# Mutations in a minibinder against Vibrio HslJ

The target was the heat shock protein HslJ from Vibrio, possibly a single domain of it. Its site was a mostly β-stranded surface mixing hydrophobic residues, polar groups and lysines.

Target sequence: MKLSSKALLATMSLPFVIAGCSTMKPQQDITAADLQNHRWELVNINGQDFNPTARQKRPFIQINDTLKTSGNAGCNNFIGQGELKDNQFRVDKMGMTMKMCIGDIMDFEQSISQALQEWSSLTLDGDKLIIETEVNTLTYQLNDANQ

Starting binder, 89 residues: MSIKEKFLEEIKKLGPEEYKNPTVKKIWEKDGSKLLLAKLKKGIPLFYSVKDGEGELVLIITDNPENAKELAIMEYPDAKEDIEELLSQ

Predicted complex (target, then binder):
Amino acid sequence: MKLSSKALLATMSLPFVIAGCSTMKPQQDITAADLQNHRWELVNINGQDFNPTARQKRPFIQINDTLKTSGNAGCNNFIGQGELKDNQFRVDKMGMTMKMCIGDIMDFEQSISQALQEWSSLTLDGDKLIIETEVNTLTYQLNDANQ
Amino acid sequence: MSIKEKFLEEIKKLGPEEYKNPTVKKIWEKDGSKLLLAKLKKGIPLFYSVKDGEGELVLIITDNPENAKELAIMEYPDAKEDIEELLSQ
């Protein structure tokens, strides 16, 4: 009967589980204050630089003091209630205008609005806000001068 | 049925004839564009615009009247005071 080895194995397994949880990439803690009262303008979507035509607005996000989030998703304006938790972000109960624009902007709008309505991971890299889901990556540039 | 789906059903009832001759109040006009309010008896207020010679329709889809106001103001910032006055009644 070898009972002493069971206690040692149980102790050894706990450190490996904790070490596995602590090997994730460094993440910058994002506060509401980092996001609020700024104009965030879309510059890249899914690895593609966003260059609006003369007929198009540049998509943007603004987040207010209560995390209420508004902006333009390409063709249509939107507003909803932002939620921020553990560097994840969602715009809940999002309302939008419903107009049709010519060209590929409607496809970009679908990606933007879908990413904003789901829980996404946020990264702040200097003056860039990166919003990432399983299928979409949006990069916004801080641009308060255009407010 | 969600508020968004209910709103879209009410819009389908308006047909092209009602868009040409709205039964609702024009609340703002500038540079050939007209912002109109259609109060649906069973639903959220419909804001829409008609642009002269283009026939553009802009609808506001939300289940929140305050968000409907803010979206209307975002789309038509020059109409802000008229929109706010109308909805404060």

Binder strand 4 paired with the target through backbone hydrogen bonds, L59 to target M98 and I61 to target M96, while binder helix 2 lay across the neighboring strands. All structures and binding effects were computed rather than measured. Each variant was made from the working design, the best binder up to that point.

## L71I

Binder L71, in helix 2, nestled against target N77, F78, I79, G95 and M96. Isoleucine was predicted to impair binding. No reliable pose emerged, but branching nearer the backbone may have spoiled the fit.

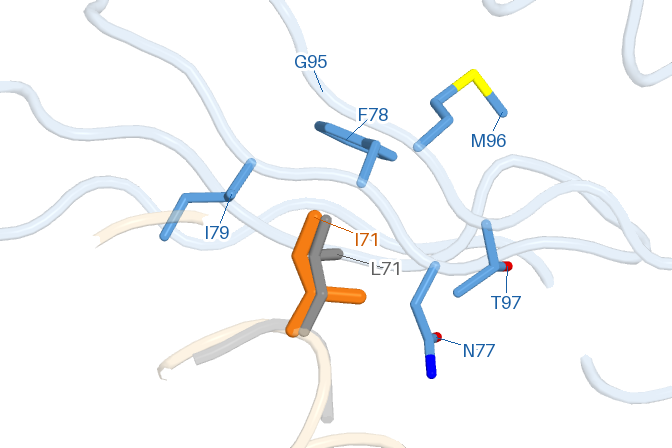
L71I, with the old side chain gray, the new one orange, and target N77, F78, I79 and G95 to T97 blue. Here and below, any dashes link polar atoms that lie close in one sampled model; the text counts only contacts that most of the models share.

## L8V/M74R

Binder L8, in helix 1, had no steady target contact; M74, in helix 2, rested on target S70, G71 and N77. Predicted binding hardly changed, and the pair was set aside. Arginine hydrogen-bonded to target S70, perhaps offsetting the lost packing.

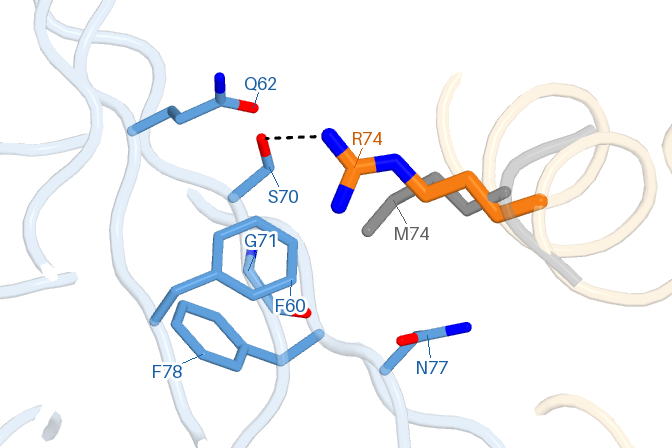
M74R beside target S70, G71 and N77.

## E66I/L71V

In binder helix 2, E66 grazed target K68, and L71 covered the patch around target I79. The calculation strongly disfavored the pair and left its placement uncertain. Valine, shorter and β-branched, probably fitted poorly, although E66I may have contributed.

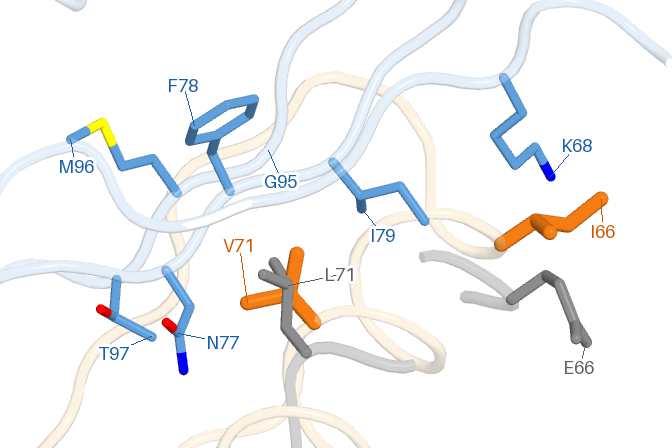
E66I/L71V with target K68, I79 and M96.

## E70D/M74Y

Binder E70, in helix 2, formed a salt bridge with target K68 and touched target I79, while M74 lay over target G71. A large predicted loss followed, with no dependable pose. Aspartate may have been too short, or tyrosine too bulky.

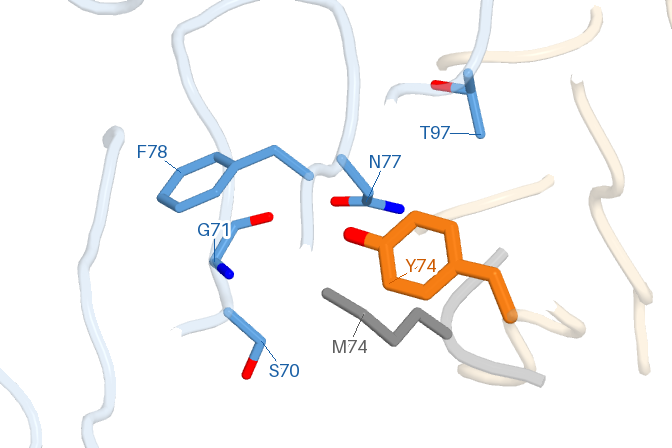
M74Y laid onto the earlier pose, near target S70, G71 and N77.

## L57F/L86A

Binder L57, in strand 4, brushed target M98; L86, in helix 3, made no lasting contact. This variant was predicted to bind more tightly and became the working design. Phenylalanine only skimmed target M98 and K99. Binder I61 lost its backbone bond, L71 left target G95, and binder K51 approached the like-charged target K99, so the contacts did not explain the gain.

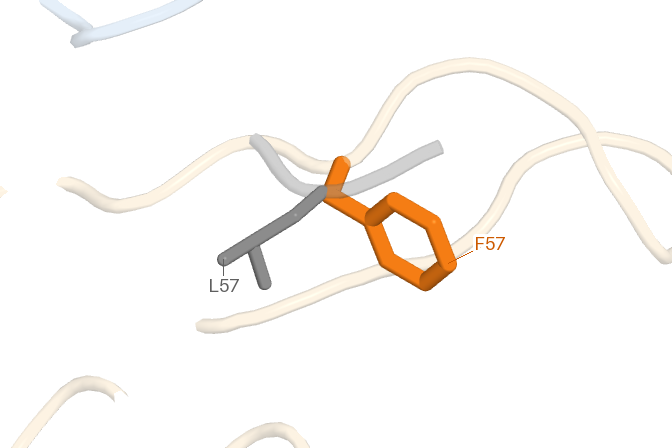
L57F, with no target residue close enough to draw.

## I73A

Binder I73 sat in helix 2 without steadily touching the target. Alanine was expected to hurt binding. It made no steady contact either, so the larger side chain may have supported the binder's own fold.

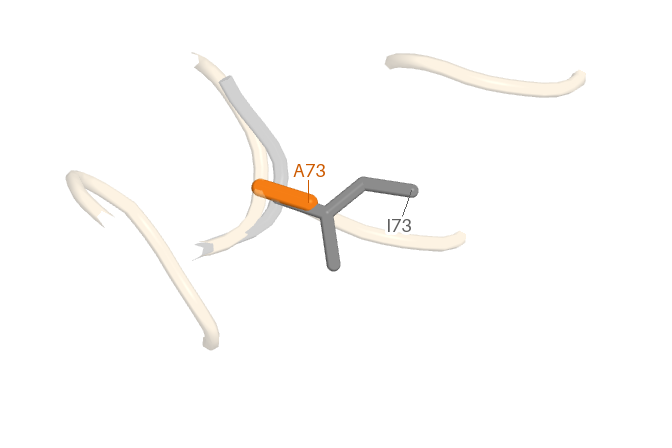
I73A, with no target residue within drawing range.

## K26I/N67D

Binder K26, in strand 1, lacked a steady target partner; N67, in helix 2, leaned on target I79. The pair brought a predicted gain and was carried forward. I26 stayed out of contact, while D67 kept the packing and added a salt bridge to target K68. Binder L71 regained target G95, and K51 left target K99. The new charge pair was a plausible cause, though neither mutation was tested alone.

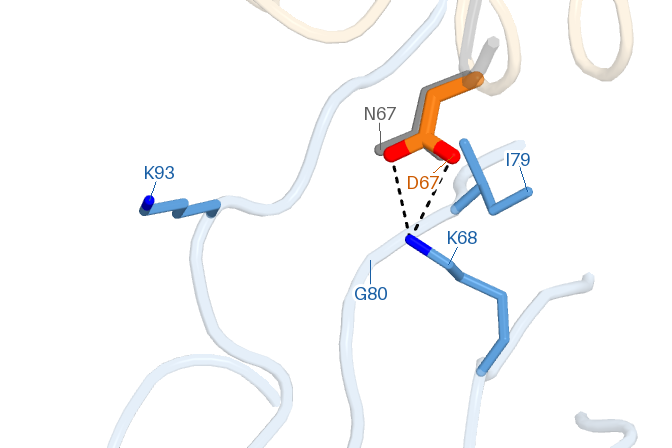
N67D with target K68, I79, G80 and K93.

## I61M/E75D

Binder I61 touched target M98; E75, in helix 2, hydrogen-bonded to target N77 and formed a salt bridge with target K99. The calculation was essentially indifferent, and the working design stood. Aspartate preserved both polar links, and methionine kept the packing with the backbone bond to target M96 restored, suggesting that similar chemistry sufficed.

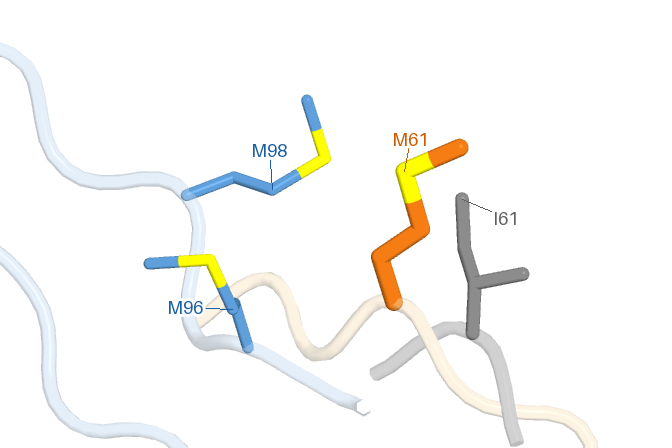
I61M beside target M96 and M98.

## L71S/E75M

Binder L71 occupied the patch around target I79, and E75 engaged target N77 and K99. Binding was predicted to be far weaker, and the variant could not be placed reliably. Removing hydrophobic bulk and a negative charge together probably cost two anchors.

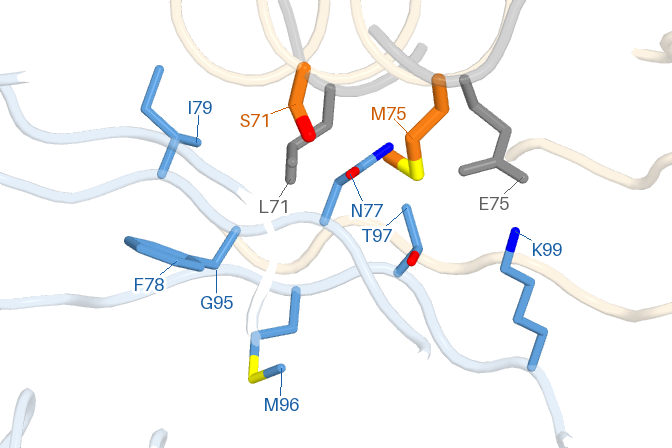
L71S/E75M laid onto the earlier pose, with target N77, I79 and K99.

## D67L/E75K

Binder D67 and E75 paired with target K68 and K99, respectively. Their replacement produced a large predicted loss. No trustworthy pose resulted, but both carboxylates were gone, and the new lysine may have repelled target K99.

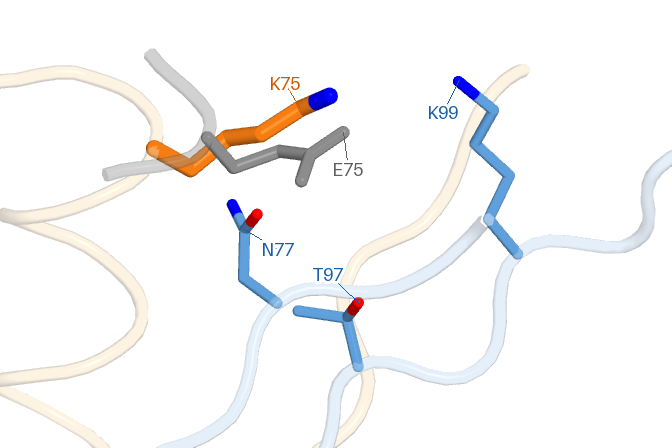
E75K near target N77, T97 and K99.

## L71N/M74L

Binder L71 and M74 packed on either side of target N77. These mutations were predicted to impair binding severely. Asparagine only grazed target N77, I79 and T97, while L74 met target F60, G71 and N77. Among other shifts, binder V58 lost target T97 and binder E54 gained a salt bridge to target K99. The diminished packing at position 71 was a likely cause.

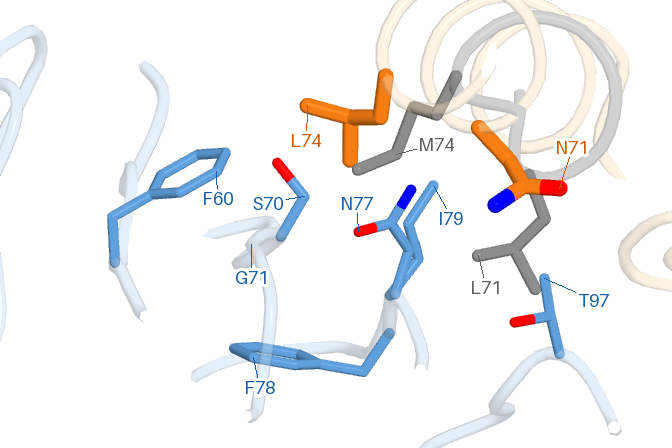
L71N/M74L with target F60, G71, N77 and I79.

## D67A/E75K

Binder D67 touched target I79 and K68, while E75 bridged to target K99. The variant was heavily disfavored by the calculation, and its pose was unresolved. Since alanine and leucine at 67 fared similarly alongside E75K, charge probably mattered more than size.

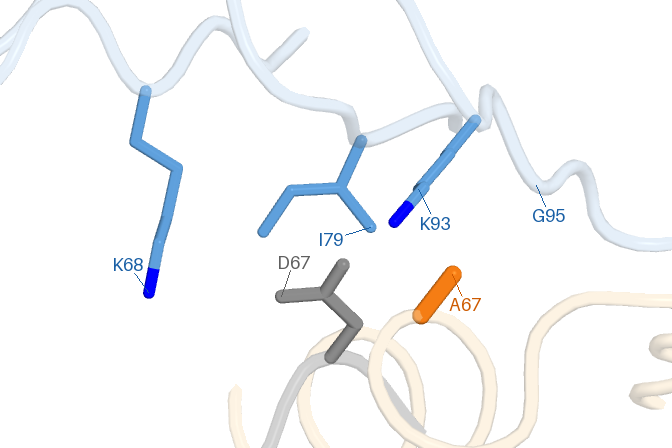
D67A with target K68, I79, K93 and G95.

## E56W

Binder E56, in strand 4, formed a salt bridge with target K99. Tryptophan left predicted binding about level and was not retained. It found no steady contact, suggesting that this bridge was dispensable.

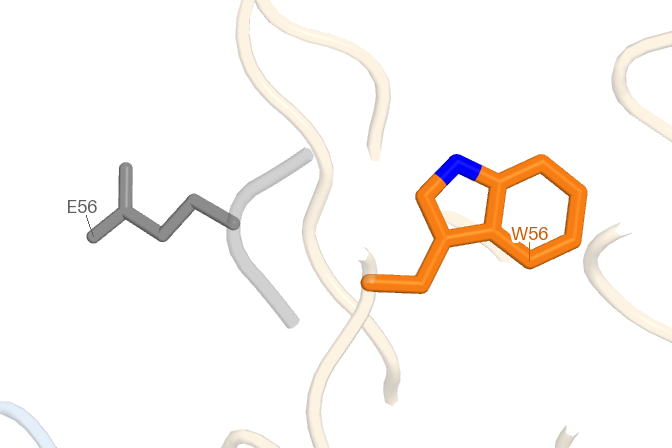
E56W, with the old binder laid onto the new pose and no target residue near enough to draw.

## F57L

Binder F57 lightly touched target M98 and K99. Restoring leucine was predicted to improve binding greatly, and this became the working design. Leucine made the same faint contacts, but binder L71 now also reached target T97, perhaps reflecting better seating. In hindsight, the earlier L57F/L86A gain may have come from L86A, although the background had since changed.

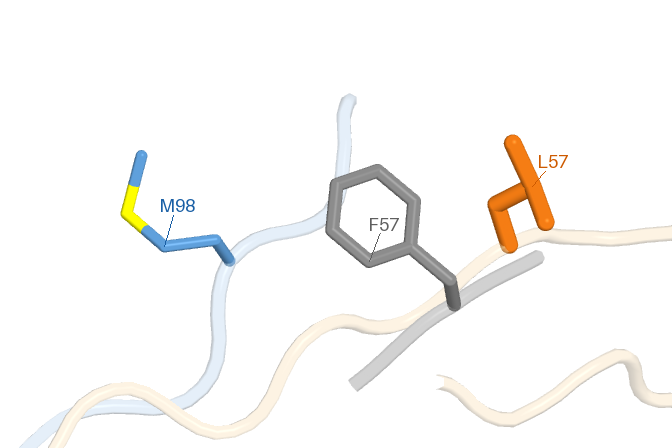
F57L beside target M98.

## D67P/L71N

Binder D67 paired with target K68, and L71 spanned the surface from target N77 to T97. The mutations were expected to hurt binding badly, and no clear pose was found. Proline may have distorted helix 2 while removing the charge, and asparagine probably suited the hydrophobic patch poorly.

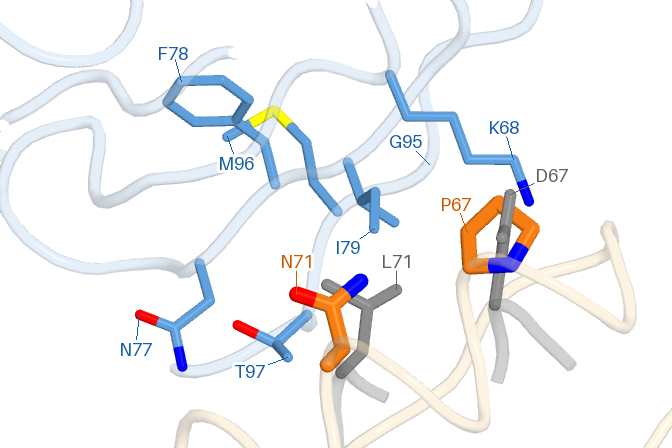
D67P/L71N with target K68, I79 and M96.

## E56H/E75P

Binder E56 now only brushed target K99 and M100, whereas E75 held target N77 and K99. The predicted loss was large and the geometry uncertain. Because position 56 had tolerated tryptophan, proline was the likelier cause, removing a salt bridge and possibly straining the helix.

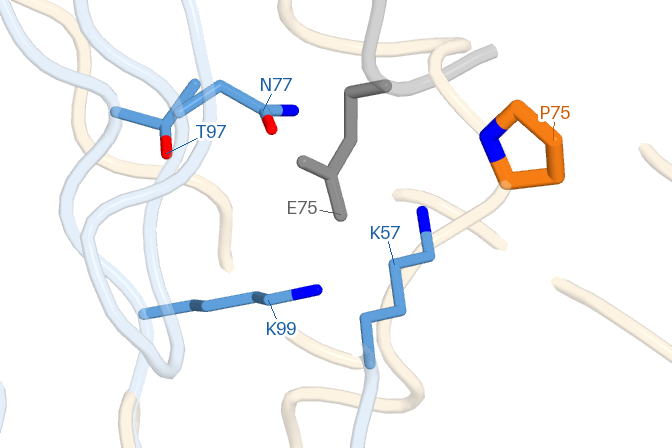
E75P laid onto the earlier pose, with target K57, N77, T97 and K99.

## P45V/I61T

Binder P45, in strand 3, had no persistent contact; I61 bonded to the backbone of target M96 and rested on target M98. The pair was neutral in the calculation and was not kept. V45 remained out of contact, while threonine retained both interactions and added a hydrogen bond to the target M96 backbone. Binder E56, I60 and T62 gained packing, but L71 lost target T97, so the changes may have canceled.

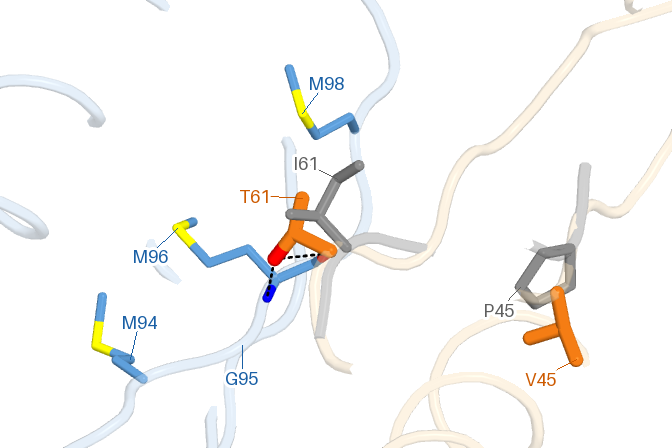
P45V/I61T with target M94, G95, M96 and M98.

## What the predictions favor at this site

The best design carried K26I/N67D/L86A and was predicted to bind far more tightly than the start, with a confidently modeled interface.

Final sequence: MSIKEKFLEEIKKLGPEEYKNPTVKIIWEKDGSKLLLAKLKKGIPLFYSVKDGEGELVLIITDNPEDAKELAIMEYPDAKEDIEEALSQ

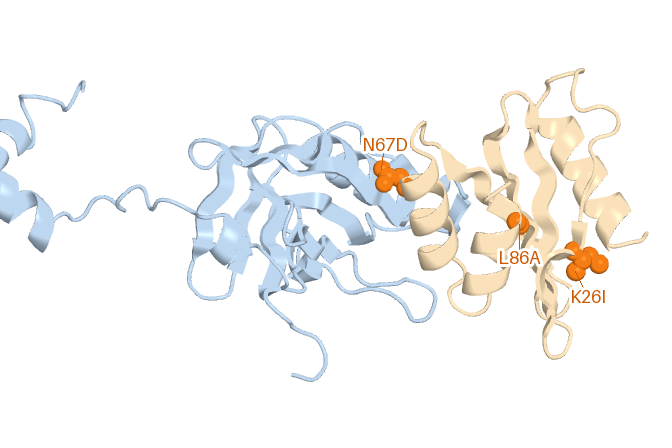
The final complex, with the target pale blue, the binder pale orange and side chains differing from the start as orange spheres.

The predictions favor a binder strand whose L59 and I61 pair with the backbone of target M98 and M96, with V58 against target T97 and K99. Position 61 also tolerated methionine or threonine in paired mutations, while leucine was preferred to phenylalanine at 57.

On helix 2, they favor leucine at 71 over target I79 and M96, flanked by acids at 67 and 75 facing target K68 and K99. Binder E70 and M74 add packing, although arginine was tolerated at 74, and isoleucine was preferred to alanine at 73. They argue against β-branched or polar residues at 71 and, on the evidence of paired mutations only, against losing the flanking acids or placing proline in this helix.